The target is a nucleotidyltransferase domain-containing protein from Bacillota.

Target sequence: MFDLEVWLADYVRVMRSAFGGRVRFIGIQGSRARGEAAEGSDIDVVLILDRLDFDDLRRYREAAEALPHRELLCGFVSGADELRDWDRGELFGFYHDTRPVLGRLEELIPVPGAGDARRAVHSGACGIYHACAHNYLHERDAGLLAALLKTSRFVLRARCFCETGRYFSSLDELAERLTGADRAVLELSRGGADFEAASRVLYDWARGLIEEYAI

Starting minibinder sequence: MRFRRRYRRLRRIVDRILRRFGSSSPDDPDLRRELFRIIRAFFRMLFFGGFHSFPFRRVFRKTFRSELRRLMKKHGFSDEEIREIIRVIMQQMF

All structures and binding outcomes here are computed predictions, and none has been checked by experiment.

The first variant carries R44->Y. The binder's R44 lies against target E139 and forms a salt bridge with it. The variant underperforms the starting sequence in silico. Y44 rests on target H134 instead, and although binder R40 takes over the bridge to E139, binder M45 loses target N135. The substitute bridge apparently does not make up for the original arrangement.

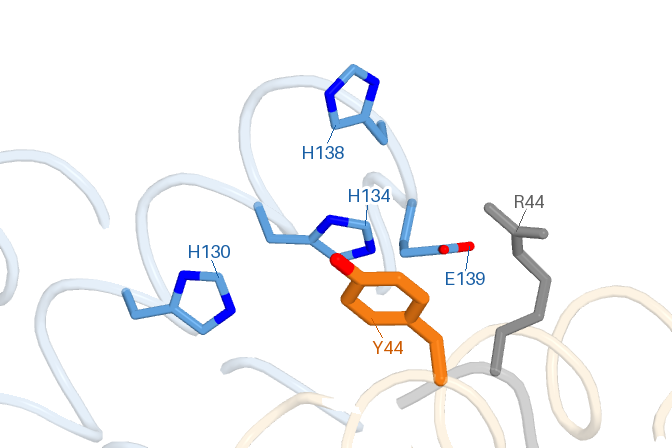
R44->Y near target H134 and E139, with the old side chain in gray, the new one in orange and target residues in blue. Only one of the repeated predictions is pictured each time, with dashes for its possible hydrogen bonds; some don't hold up in repeat predictions, and the text doesn't count them.

In F48->Q + G49->A + P55->Q, the original F48 grazes target H130 and H134, the G49 backbone hydrogen-bonds to H130, and P55 sits on target F154. Predicted affinity is essentially unchanged, and the parent sequence stays. Q48 leans on H134, Q55 keeps F154, and the backbone of binder F54 bonds to target E90. Losing the H130 bond and some of binder F51's packing may cancel these gains.

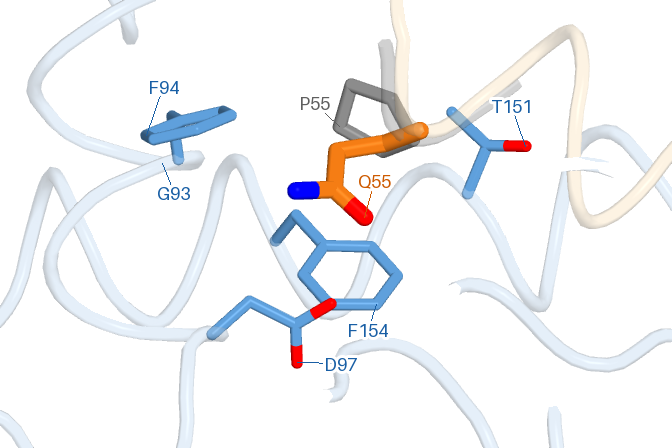
P55->Q beside target G93, F94 and F154.

Next comes F51->L + R58->E + T63->E. F51 covers target G127, I128, A131, L148 and T151. R58 bridges to target D44 and D97 but lies near the like-charged R34, while T63 touches target G143 and A147. The predicted effect is neutral, so these mutations are not kept. L51 retains only G127 and A131, E58 pairs with R34 but sits near the acidic D44, and E63 pairs with target K150. New charge pairs plausibly offset the lost bridges and packing.

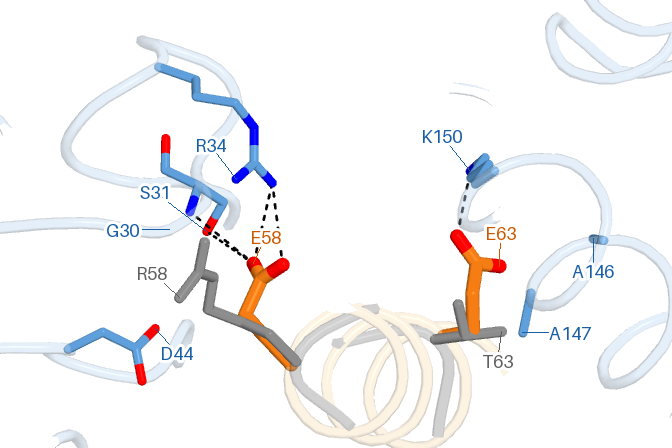
R58->E and T63->E with target S31, R34, D44, A147 and K150.

F60->W enlarges a binder ring that rests on target L144. The result is a poorer predicted binder. W60 holds no stable contact with the target, suggesting that the bulkier indole does not fit where phenylalanine does.

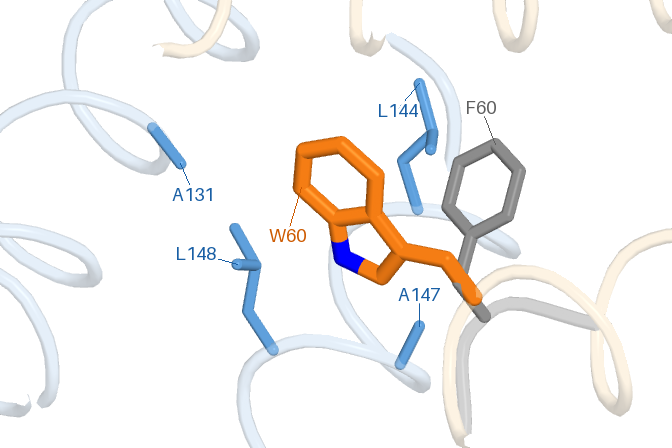
F60->W near target L144, A147 and L148.

M45->D + F48->N + G50->N alters the end of the binder's second helix and the following loop. M45 nestles among target A131, H134, N135 and L144, whereas F48 and G50 only brush the surface around target H130. Predicted affinity is much lower. N50 hydrogen-bonds to H130, but N48 loses contact and D45 hardly reaches L144. A short, charged side chain in methionine's largely nonpolar site is a likely cost, though the mutations are not separated here.

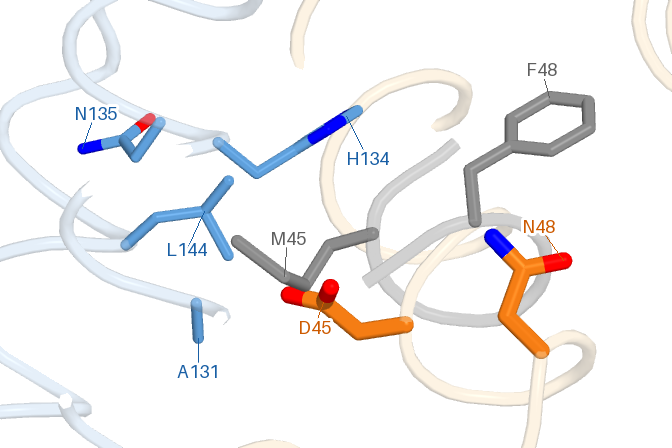
M45->D and F48->N with target A131, H134, N135 and L144.

R37->Q + R58->I + R65->N replaces arginines that form salt bridges with the target: R37 with D141, R58 with D44 and D97, and R65 with D42. This variant underperforms by a wide margin in silico. The replacements make glancing contact at most, and a new bridge from binder K62 to D44 does not rescue the design. Taken together, the arginines appear important for matching the target's acidic residues.

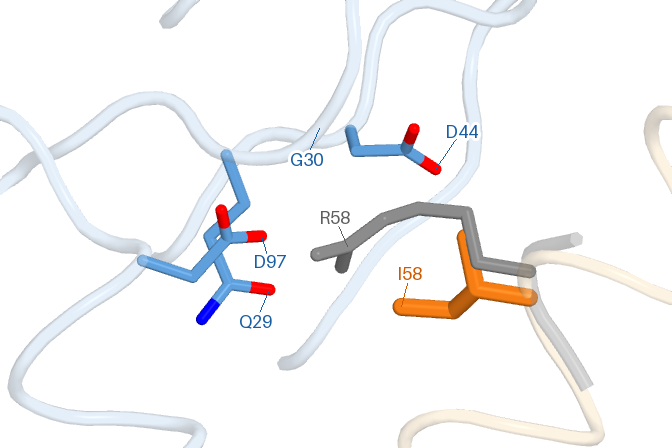
R58->I near target Q29, D44 and D97.

G49->A + F51->I + P55->Q changes the glycine bonded to target H130, the ring lying across target G127, I128, A131, L148 and T151, and the proline on target F154. The predicted effect is positive, and this becomes the parent sequence. A49 meets target H134, Q55 stays on F154, and I51 has no lasting target contact. Nearby, binder F54 gains a backbone hydrogen bond to target E90, and binder F56 reaches A131. The loop and the start of the third helix may settle more favorably. G49->A and P55->Q were neutral alongside F48->Q, so the credit belongs to this combination.

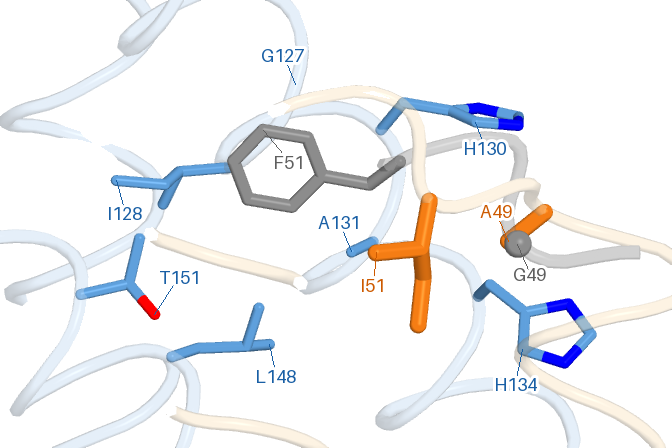
F51->I and G49->A with target I128, H130, A131 and H134.

R65->F exchanges the binder arginine paired with target D42 for an aromatic ring. Predicted affinity falls far below that of the new parent sequence. F65 finds no steady partner, and some packing shifts elsewhere. Since this is a single mutation, it points more directly to the value of a positive charge opposite D42.

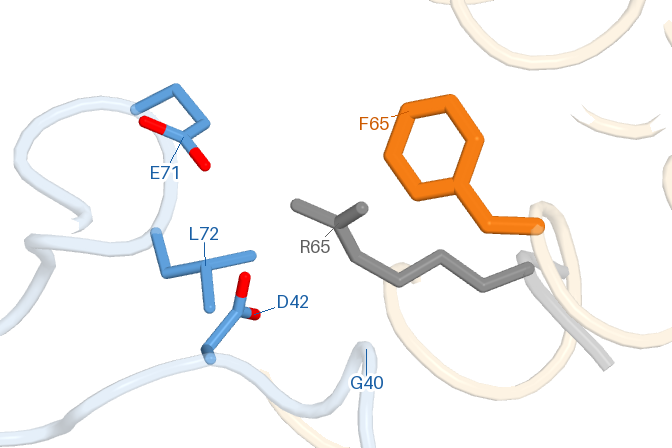
R65->F near target G40, D42 and E71.

F42->W enlarges a second-helix residue that touches target L144. It outperforms the parent sequence in silico and is carried forward. W42 spreads over target G143, L144 and A147 and hydrogen-bonds to target D141. The indole offers both a broad nonpolar face and an NH donor, which probably suits a hydrophobic patch with an acid at its edge. The same substitution was unfavorable at position 60, so the surroundings matter as much as the size.

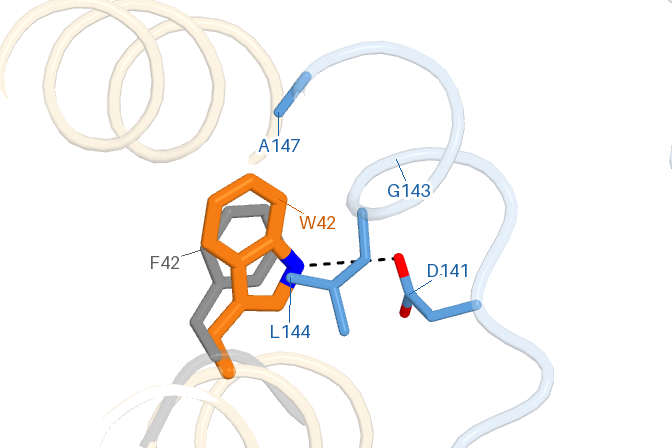
F42->W with target D141, G143, L144 and A147.

W42->M then puts a flexible chain in place of the indole spanning target D141, G143, L144 and A147. This is a much poorer predicted binder. M42 keeps only L144, which suggests that hydrophobicity is not enough without the ring's breadth or its hydrogen bond.

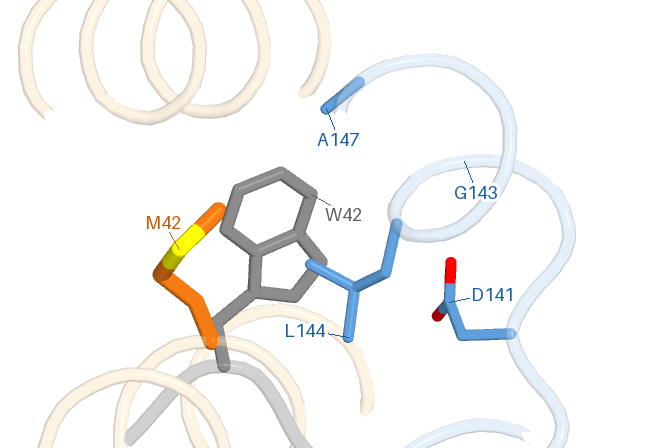
W42->M with target D141, G143, L144 and A147.

F54->M + Q55->E + F56->Y rewrites the start of the third helix. F54 touches target F76 and bonds through its backbone to target E90. Q55 bonds to the backbone of target G93 and lies on target F154, while F56 contacts target G124, I128 and T151. The predicted effect is negative. M54 reaches target F94 and Y56 bonds to the target backbone at G127 and I128, but the bonds to E90 and G93 disappear. Glutamate lacks glutamine's side-chain donor, which may account for part of the loss.

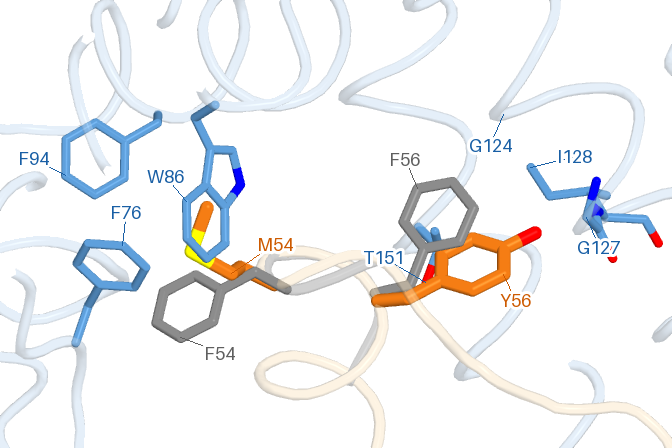
F56->Y and F54->M among target F76, F94, G127, I128 and T151.

Q55->R + K62->I + E67->D changes the same glutamine on target G93 and F154, along with K62, which skims target S31 and E36, and E67, which skims target G143. Predicted affinity is lower. R55 gains a salt bridge to target E90, but I62 makes no stable contact and D67 sits near target D141. Repulsion between those acids, and binder V59's lost contact with target K150, may outweigh the new bridge.

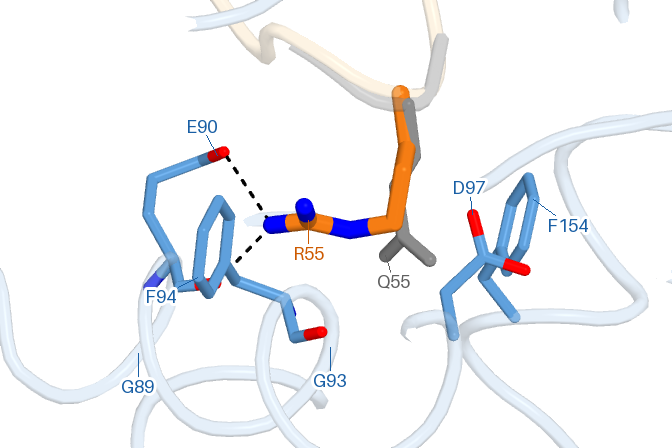
Q55->R near target E90, G93 and F154.

W42->R + R44->K + F56->K replaces the indole bonded to target D141, the arginine paired with target E139, and the ring on target G124, I128 and T151. The variant badly underperforms in silico. The binder cannot be placed reliably on the target, so its new contacts are unknown. Swapping aromatic side chains for charged ones at nonpolar patches is a plausible cause.

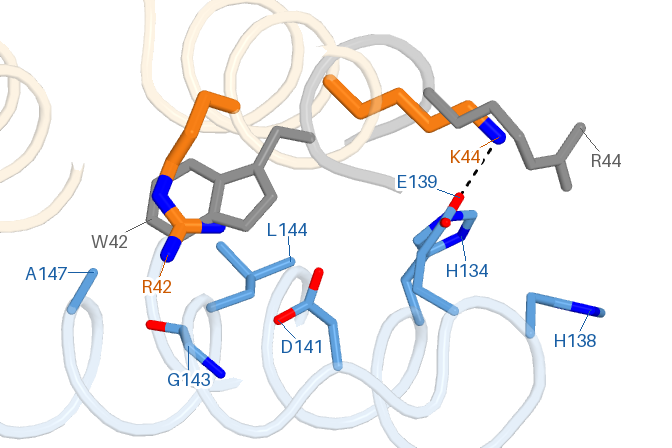
W42->R and R44->K with target E139, D141 and L144.

In M45->E + Q55->F + F60->L, the original M45 contacts target A131, H134, N135 and L144, and Q55 engages target G93 and F154. F60 now covers target L144, A147, L148 and T151 in the parent sequence. The predicted effect is strongly negative. E45 bonds to H134 but approaches the like-charged target E139, F55 packs broadly without the G93 bond, and L60 scarcely reaches the surface. Binder R58 also loses its bridge to target D44, so several costs probably add up.

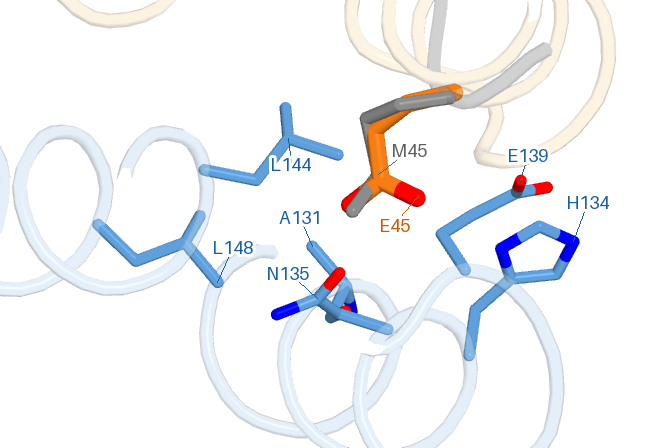
M45->E near target H134, E139 and L144.

I13->E lies in the binder's first helix, at a position with no steady target contact. The variant performs about the same in silico and is not adopted. E13 does not engage the target either, which likely explains the lack of change.

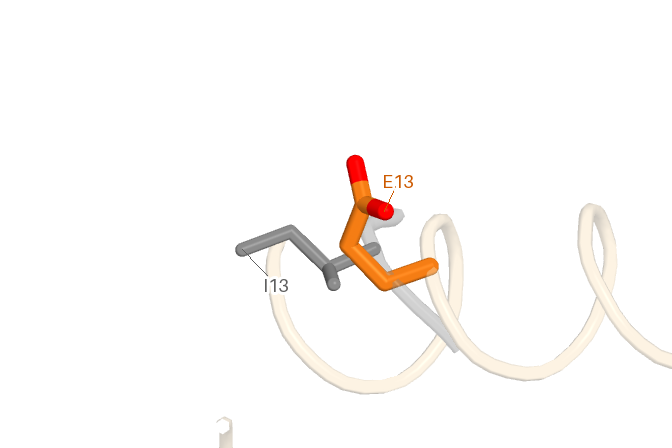
I13->E, with no target residue close enough to be drawn.

M45->R changes only the methionine set among target A131, H134, N135 and L144. Predicted affinity drops sharply. R45 keeps A131 and L144 but loses H134 and N135, and binder A49 also leaves H134. Along with the variants carrying aspartate and glutamate here, this suggests that the site prefers a nonpolar side chain to a charge of either sign.

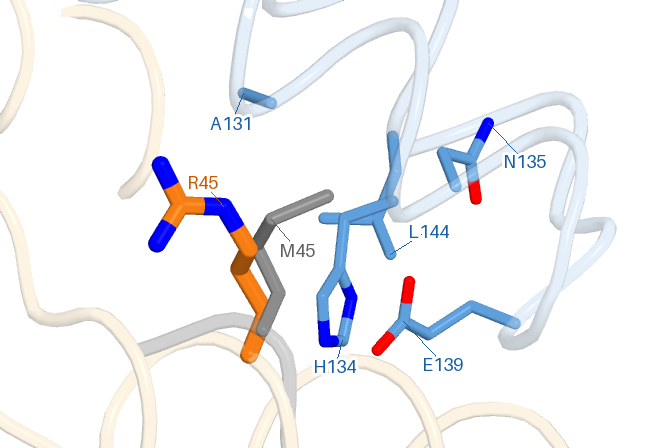
M45->R with target A131, H134, N135 and L144.

W42->H + F54->I + F56->A shrinks the binder's aromatic residues at target D141, G143, L144 and A147, at target F76, and at target G124, I128 and T151, respectively. The outcome is a far poorer predicted binder. I54 preserves the F76 contact and the backbone bond to target E90, but H42 touches only L144 and A56 just grazes T151. Lost packing at positions 42 and 56 is the likely cost, though their shares cannot be separated.

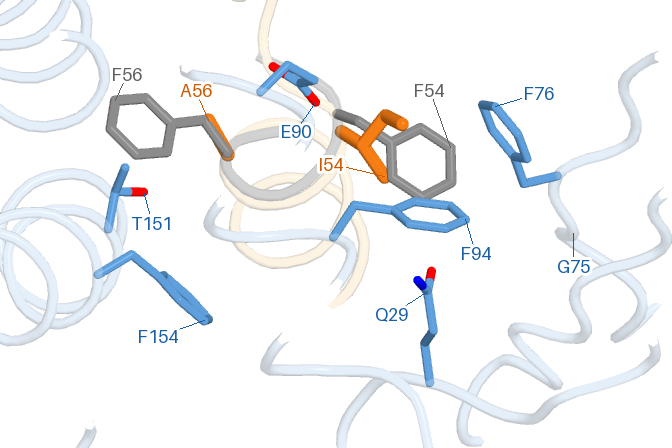
F54->I and F56->A with target F76, E90 and T151.

The best design overall carries F42->W + G49->A + F51->I + P55->Q. It is a far better predicted binder than the starting sequence, and its interface is modeled with confidence.

Final sequence: MRFRRRYRRLRRIVDRILRRFGSSSPDDPDLRRELFRIIRAWFRMLFFAGIHSFQFRRVFRKTFRSELRRLMKKHGFSDEEIREIIRVIMQQMF

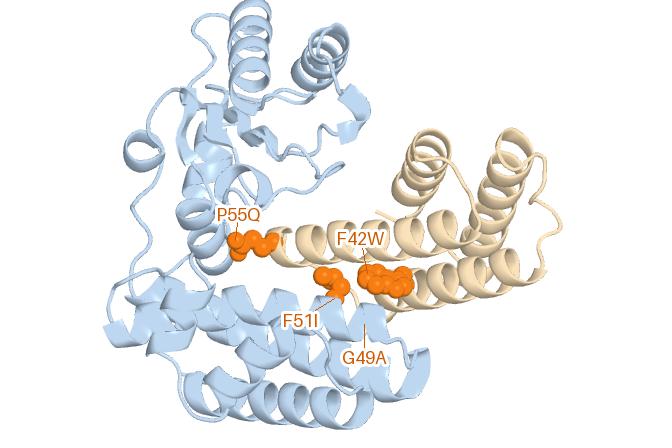
The final complex, with the target in pale blue, the binder in pale orange and the side chains that differ from the start as orange spheres.

Against this target, the predictions favor a nonpolar center built on the binder's second and third helices. Position 42 does best with tryptophan, which covers target G143, L144 and A147 while bonding to D141. Position 45 favors methionine and position 60 phenylalanine, both also meeting target L144. Binder F54 on target F76, and binder F56 on target I128 and T151, appear worth keeping, although they were changed only in combinations. The same caution applies to A49, I51 and Q55, which are favored as a set, with Q55 donating a hydrogen bond to the backbone of target G93.

Around that center, the predictions favor binder arginines facing target acids: R37 with D141, R44 with E139, R58 with D44 and D97, and R65 with D42. Single mutations support R44 and R65, whereas R58 could be replaced without a net loss in a variant that formed other salt bridges. The models argue against a charge at position 45, a smaller side chain at 42, tryptophan at 60, and giving up salt bridges for side chains that find no partner.